Designing an antibody against a NIPSNAP domain protein

The target is a NIPSNAP domain-containing protein from a Chloroflexota bacterium. The site combines a helical surface with neighbouring strands and loops.

Target sequence: MIAQLRVYTINLGQMDAWLKIFHAEAMPLIRKHGMDVDGMWTDLPRERFIWFRTYQDEADMERRDAAFYGDPEWLELMDRIRAHEAHREITIVRQVSILS

The binder is an antibody Fv, starting from: VH: EVQLVESGGGLVQPGGSLRLSCAASGFTFSGSYMHWVRQSPGKGLEWVARINFDGTSKRYADSVKGRFTISADTSKNTAYLQMNSLRAEDTAIYYCSRLNPVTNDGFGYWGQGTLVTVSS VL: DIQMTQSPILLSASVGDRVTITCRASQDINSWLAWYQQRTNGSPRLLIYSANSLQSGVPSRFSGSRSGTDFTLTISSLQPEDIADYYCQQALKTPYTFGAGTKVEIK

Co-folded model of the target and the binder:
């Protein structure tokens, strides 16, 4: 299992608007394409939005991302999403088991 | 490996038509999207058009709107650019290109380009 | 449309020099800016996306930065294989628009 750790710097003062758009519009569309959202956080200053997008493997990630970004609903949403995001960091990560 | 191969360029007179093809391999065009970008000495790099795989979302640069039509055939894994009413200023190398699929940011994949020359 | 003003048009430098290319957006584009390299007879090659993120396979001597609507591509130590044209591009919204380019040559 792999995931994308996605860290978005949200434009100052826009976190509440971002969360509303993400919950109402982005999240249903992500789920439509079979991608899991495995946790969502803000940092304590509420300047960053931190979340995981989970996949079976790299081939699954490429296939589902391509389908998501090619969806007409995403293409019509994209400008509004990008207008809130000052910066993005995306790290592809592999699950490590916790034994305790 | 993702590969994009353009074809169909050539010499044409003003007012003429050409159809460009972009054959894709290394990814399923179904569930994806494609861009056309052209490059000329006078205007440099210029984004031309975008299509998602099933053709339900298309966008065009103002300079080509009404004259160019972008389309796709998923059974052939190919995108097309039908260019009508060609003008001298349409002379360029035409590239098909794809954004980075993980970030959806930056044109990470480019074909070799196909030359279109519009001259009498 | 968002205009991208790129400078200089021509840059001559020696091997080992630090090279800086600047791009200014006509409006706020956040960090939605990419840099491309194009060698003679080649296709554009993505170097930097999201203003400062290095594309996979690109040498670490390339870096990008942003100050407001001003963006900079830096080559920390110019190499002979870096002779090329360089372009910026805004990726915020269609129509995507490019800078006019900077030709980098070795003197």
């Amino acid at each position: 299992m792999i995931a994308q750790l996605r860290v978005y710097t949200i434009n100052l003062g826009q976190m509440d608007a971002w969360l509303k758009i993400f919950h109402a519009e982005a999240m249903p569309l992500i789920r439509k394409h079979g991608m899991d959202v495995d946790g969502m956080w803000t940092d304590l200053p509420r300047e960053r939005f931190i979340w995981f997008r989970t996949y079976q493997d790299e081939a699954d990630m490429e296939r589902r991302d391509a389908a998501f970004y090619g969806d007409p609903e995403w293409l019509e949403l994209m400008d509004r999403i990008r207008a809130h995001e000052a910066h993005r960091e995306i790290t592809i990560v592999r699950q490590v088991s916790i034994l305790s | 490996e993702v590969q994009l191969v353009e074809s169909g360029g050539g010499l044409v007179q003003p007012g003429g038509s050409l159809r460009l093809s972009c054959a894709a391999s290394g990814f399923t065009f179904s569930g994806s999207y494609m861009h056309w970008v052209r490059q000329s000495p006078g205007k440099g790099l210029e984004w031309v058009a975008r299509i998602n795989f099933d053709g339900t979302s298309k966008r065009y640069a103002d300079s080509v709107k009404g004259r160019f039509t972008i389309s796709a055939d998923t059974s052939k894994n190919t995108a097309y650019l039908q260019m009508n009413s060609l003008r001298a200023e349409d002379t360029a190398i035409y590239y098909c290109s794809r954004l980075n699929p993980v970030t959806n940011d930056g044109f990470g994949y480019w074909g070799q380009g196909t030359l279109v020359t519009v001259s009498s | 449309d968002i205009q991208m003003t790129q400078s200089p048009i021509l840059l001559s430098a020696s091997v080992g020099d630090r090279v800086t290319i600047t791009c200014r957006a006509s409006q706020d584009i956040n960090s939605w800016l990419a840099w491309y390299q194009q060698r003679t007879n080649g296709s554009p090659r993505l170097l930097i996306y999201s203003a400062n993120s290095l594309q996979s396979g690109v040498p670490s001597r390339f870096s990008g930065s942003r100050s407001g609507t001003d963006f900079t591509l830096t080559i920390s130590s110019l190499q002979p294989e870096d002779i090329a044209d360089y372009y910026c591009q805004q990726a915020l919204k269609t129509p995507y628009t490019f800078g006019a380019g900077t030709k980098v040559e070795i003197k």

Binder residues are marked HC for the heavy chain or LC for the light chain, and unmarked residues belong to the target. Numbering is sequential along each chain. Every structure and binding outcome here is computed, not measured. Each variant is built on, and compared with, the best design so far.

Does LC Tyr96Trp enhance binding to the target? Yes, it is predicted to. In CDR-L3, the tyrosine only grazes Met78, whereas tryptophan packs against it. The broader ring probably offers more surface to methionine's flexible, nonpolar side chain. This substitution carries forward.

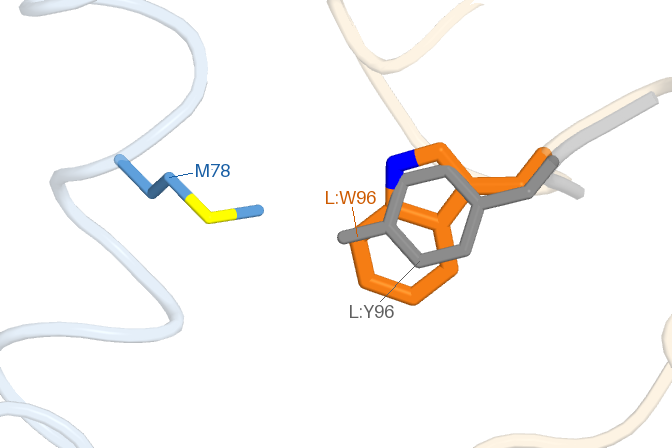
LC Tyr96Trp beside Met78, with the old side chain gray, the new one orange and target residues blue. Here and below, any dashes link polar atoms that lie close in one sampled model; the text counts only contacts that most of the models share.

Does HC Thr56Ser reduce affinity? No, predicted affinity stays about the same. Both residues merely brush Pro72 from CDR-H2, so threonine's extra methyl group seems to contribute little. LC Trp32 gains a hydrogen bond to the Glu85 backbone without evident benefit, and threonine stays.

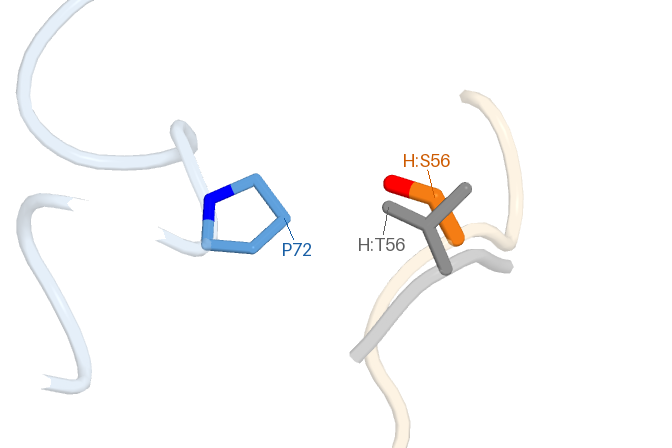
HC Thr56Ser near Pro72.

Should we worry about HC Gly31Leu, or welcome it? Binding is predicted to worsen. The CDR-H1 glycine lightly touches Ala66, Ala67 and Gly70, while leucine makes no lasting contact. Having no side chain may let this loop lie close to the target, so glycine is kept.

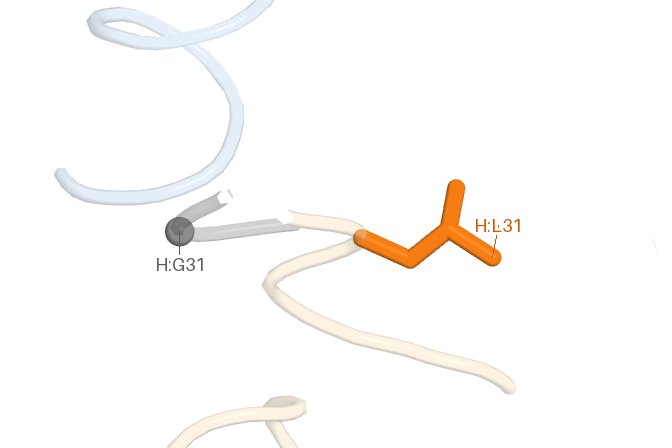
HC Gly31Leu, with the old binder laid onto the new pose and no target residue close enough to draw.

Does a variant with HC Ser30Arg and LC Asn30Ile bind better or worse? Far worse, by prediction, and the antibody can no longer be placed reliably. HC Ser30 in CDR-H1 has no stable contact to lose. LC Asn30 in CDR-L1, however, hydrogen-bonds to the backbone of Arg82, Ala83 and Glu85, which isoleucine's side chain cannot do. That is a plausible cause, though the arginine may also matter. Neither is kept.

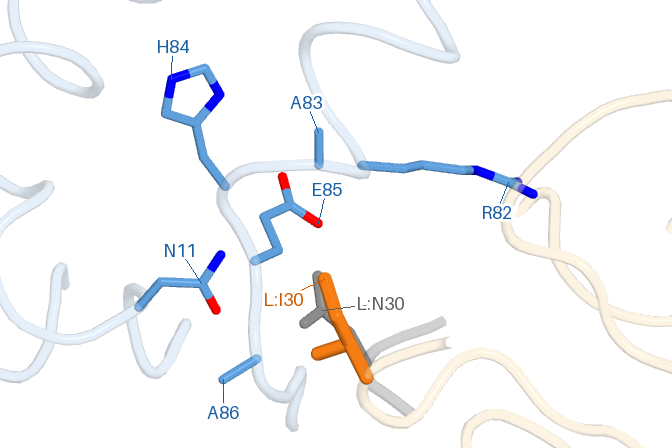
LC Asn30Ile with Asn11 and the stretch from Arg82 to Ala86.

Could HC Asn52Tyr with LC Lys93Tyr give a tighter hold? No, the predicted hold is far looser, with no dependable binding position. HC Asn52 in CDR-H2 hydrogen-bonds to the Gly70 backbone, and LC Lys93 in CDR-L3 lies against Asp79. A bulky ring may not fit where the short amide does, but this variant alone cannot separate the substitutions. Both are dropped.

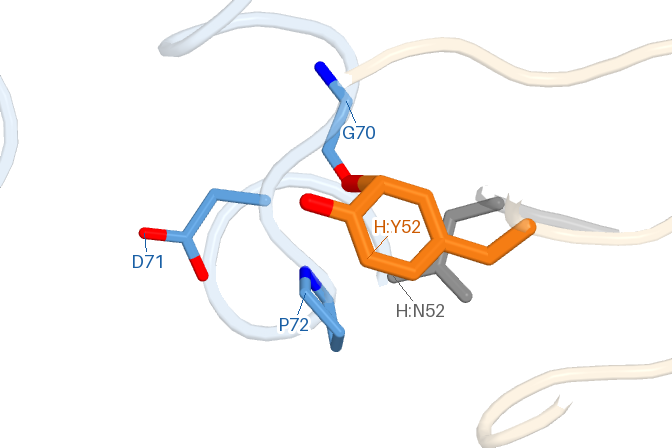
HC Asn52Tyr near Gly70, Asp71 and Pro72.

Is HC Tyr33Leu with HC Asn104Asp worth pursuing? Yes, it is predicted to bind better. In CDR-H1, leucine keeps tyrosine's packing against Gly70 and Leu75 but gives up Tyr69. In CDR-H3, aspartate retains asparagine's packing on Tyr69 and its backbone hydrogen bond to Arg82, and its negative charge adds a salt bridge to that arginine. Either substitution could account for the gain, and both carry forward.

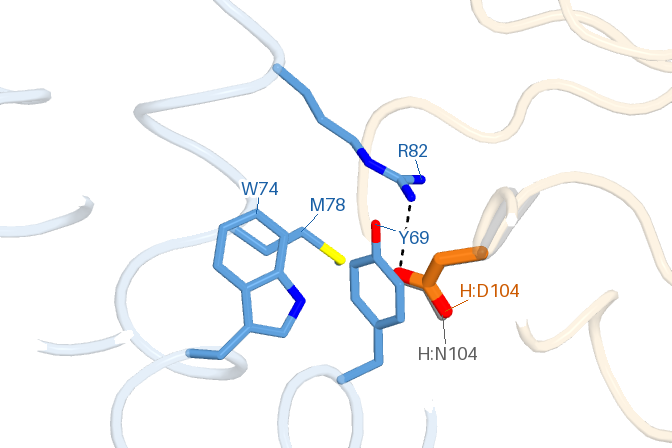
HC Asn104Asp among Tyr69, Trp74, Met78 and Arg82.

Do HC Leu33Asp and HC Asp104Glu together enhance binding? No, predicted binding falls sharply, and the model finds no convincing arrangement. Aspartate puts a charge where leucine meets the nonpolar surface of Gly70 and Leu75. Glutamate keeps the charge at HC 104, but its extra length may fit poorly beside Tyr69 and Arg82. Either could be costly, and neither is adopted.

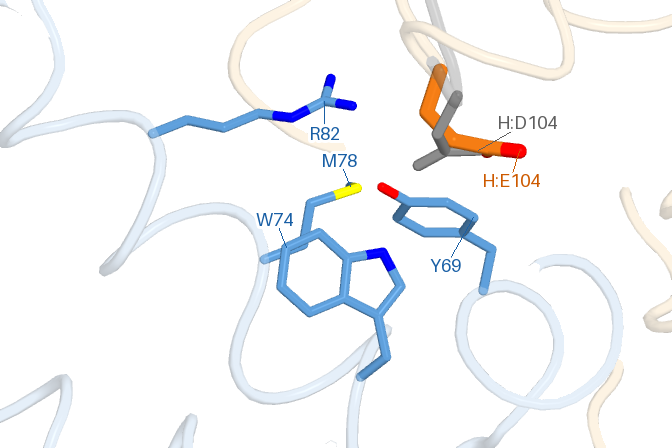
HC Asp104Glu among Tyr69, Trp74, Met78 and Arg82.

Does HC Val102Ile with HC Asp104Asn reduce affinity? No, the prediction leaves it about as it is. Isoleucine keeps valine's CDR-H3 contact with Met61 and also reaches Ile92. Asparagine loses the Arg82 salt bridge but preserves the other contacts. The effects may cancel, or both may be small. The best design so far stands.

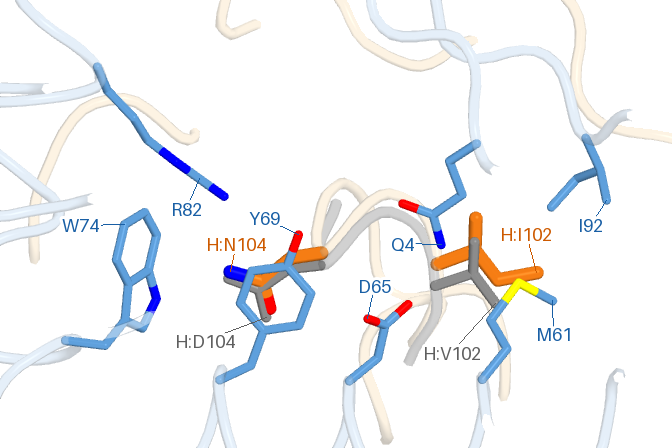
HC Val102Ile and HC Asp104Asn with target residues including Met61, Tyr69, Arg82 and Ile92.

Is HC Ser57Leu a concern for binding, or a help? Binding is expected to suffer. Serine in CDR-H2 rests on Pro72, and leucine reaches Leu75 as well. HC Arg98 also gains a salt bridge to Glu62, but HC Asn52 stops packing on Gly70. The larger side chain may nudge the loop out of its close fit, so serine remains.

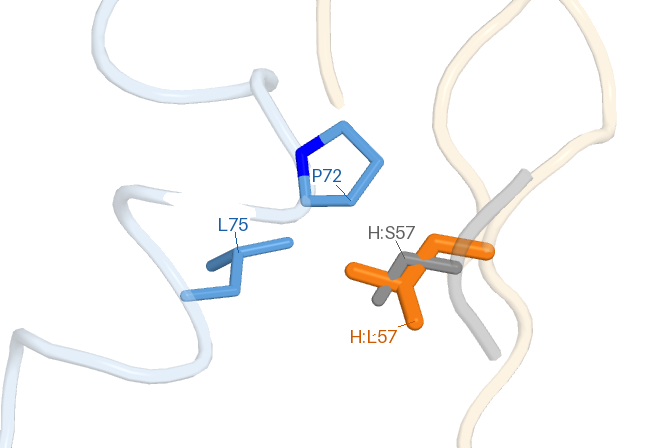
HC Ser57Leu beside Pro72 and Leu75.

Does a variant with HC Thr28Asp and LC Lys93Tyr bind better or worse? Neither; predicted binding is about the same. Aspartate loses threonine's faint CDR-H1 contact with Ala66, while tyrosine packs on Asp79 as lysine does. HC Val102 gains contacts with Tyr69 and Ile92, to no net advantage, and the pair is set aside. Tolerance of LC Tyr93 here points to HC Asn52Tyr as the likelier cause of the earlier large drop.

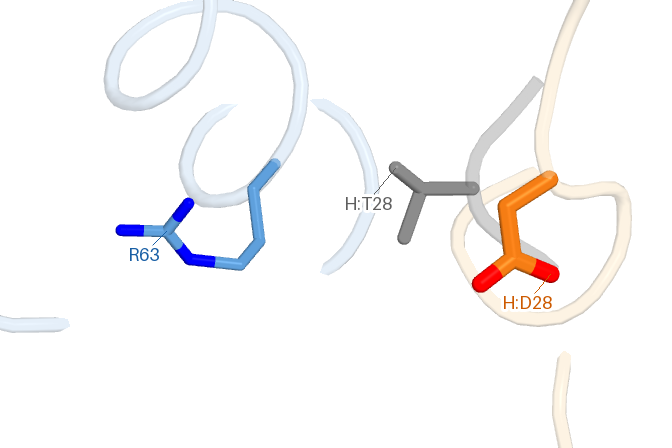
HC Thr28Asp near Arg63.

Could LC Leu92Trp tighten the hold? No, the modelled hold is much looser. Leucine in CDR-L3 packs on Arg82, and tryptophan extends to Ala83. Although HC Val102 gains a hydrogen bond to Arg6, both LC Asn30 and LC Trp32 lose theirs to the Arg82 backbone, and LC Trp32 stops packing on Glu85. The large ring seems to disturb neighbouring CDR-L1 and is not kept.

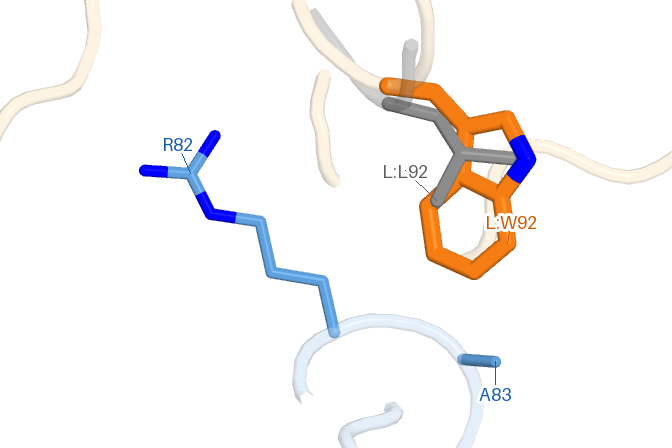
LC Leu92Trp beside Arg82 and Ala83.

Is LC Leu92Gly worth pursuing? Yes, predicted binding improves. Glycine gives up leucine's packing and only skims Asp79 and Arg82. In exchange, LC Thr94 makes a backbone hydrogen bond to Asp79, LC Asn30 hydrogen-bonds to Asn11, and HC Val102 packs on Ile92. Removing the side chain probably lets the surrounding loops settle against the target. Glycine carries forward.

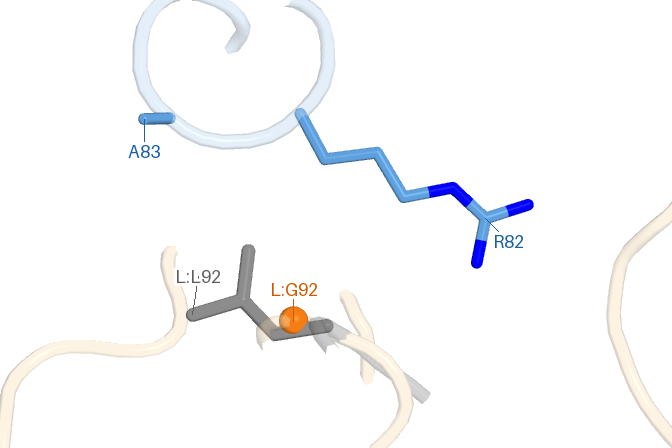
LC Leu92Gly beside Arg82 and Ala83.

Does HC Leu33Thr enhance binding? Yes, according to the prediction. Threonine packs on Leu75 as leucine does, while HC Ser32 gains a backbone-to-backbone hydrogen bond with Ala66 and LC Trp32 bonds to the Glu85 backbone. A compact, uncharged residue may let CDR-H1 approach more closely. The gain comes despite losing the salt bridge between HC Asp104 and Arg82, and threonine is kept.

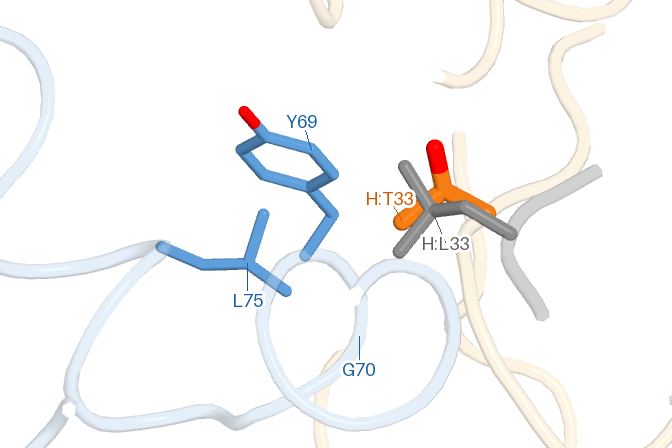
HC Leu33Thr near Tyr69, Gly70 and Leu75.

Does HC Asn52Gln reduce affinity? Yes, computed affinity drops. Glutamine still packs on Gly70 but loses asparagine's hydrogen bond to its backbone, probably because the amide sits one carbon farther out. HC Ser32 also loses its bond to Ala66, and HC Thr33 its packing on Leu75. Restoring the Arg82 salt bridge and bringing HC Arg59 onto Leu75 do not compensate, so asparagine stays.

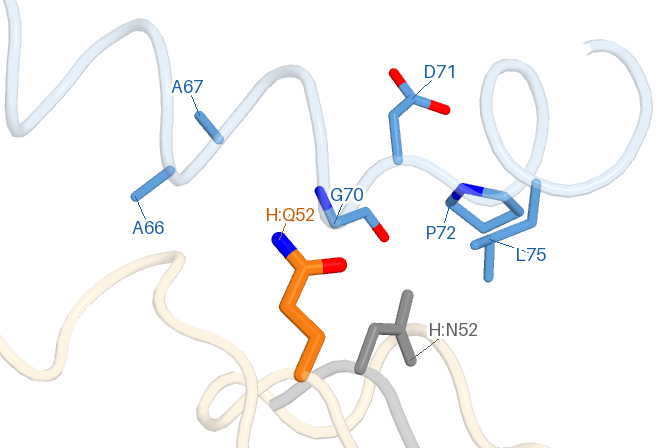
HC Asn52Gln with nearby Ala66, Gly70, Pro72 and Leu75.

Should we worry about LC Gly92Phe, or welcome it? Binding is predicted to weaken. Phenylalanine replaces glycine's light touch with packing on Arg82 and Ala83, but the LC Asn30 bond to Asn11 and the HC Val102 contact with Ile92 disappear. As with tryptophan, bulk here seems to cost more than it contributes. Glycine remains.

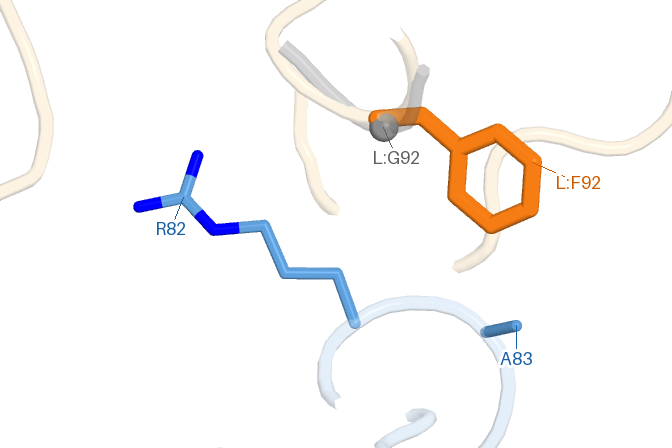
LC Gly92Phe beside Arg82 and Ala83.

The best design overall combines HC Tyr33Thr, HC Asn104Asp, LC Leu92Gly and LC Tyr96Trp. It is predicted to bind far better than the starting antibody, with a confidently modelled interface.

Final sequence: VH: EVQLVESGGGLVQPGGSLRLSCAASGFTFSGSTMHWVRQSPGKGLEWVARINFDGTSKRYADSVKGRFTISADTSKNTAYLQMNSLRAEDTAIYYCSRLNPVTDDGFGYWGQGTLVTVSS VL: DIQMTQSPILLSASVGDRVTITCRASQDINSWLAWYQQRTNGSPRLLIYSANSLQSGVPSRFSGSRSGTDFTLTISSLQPEDIADYYCQQAGKTPWTFGAGTKVEIK

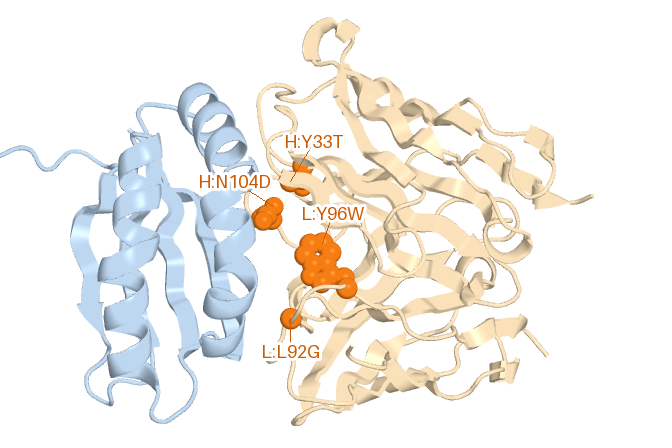
The final complex, with the target pale blue, the binder pale orange and side chains that differ from the start as orange spheres.

Against this target, the predictions favor a close fit to exposed backbone. Along Arg82 to Ala86, that means hydrogen-bonding residues such as LC Asn30, LC Ser31 and LC Trp32, with glycine at LC 92 apparently leaving them room. Along Ala66 to Gly70, they favor glycine at HC 31 and asparagine's short amide at HC 52.

The nonpolar patches suit a broad aromatic at LC 96 for Met78, a compact uncharged residue at HC 33 for Leu75, and valine or perhaps isoleucine at HC 102 for Ile92. HC 104 packs on Tyr69 as either aspartate or asparagine, and its salt bridge appears dispensable.

The predictions argue against added bulk at HC 31, HC 52, HC 57 and LC 92. Paired substitutions suggest, less firmly, avoiding a hydrophobic residue at LC 30, a negative charge at HC 33 and a longer side chain at HC 104.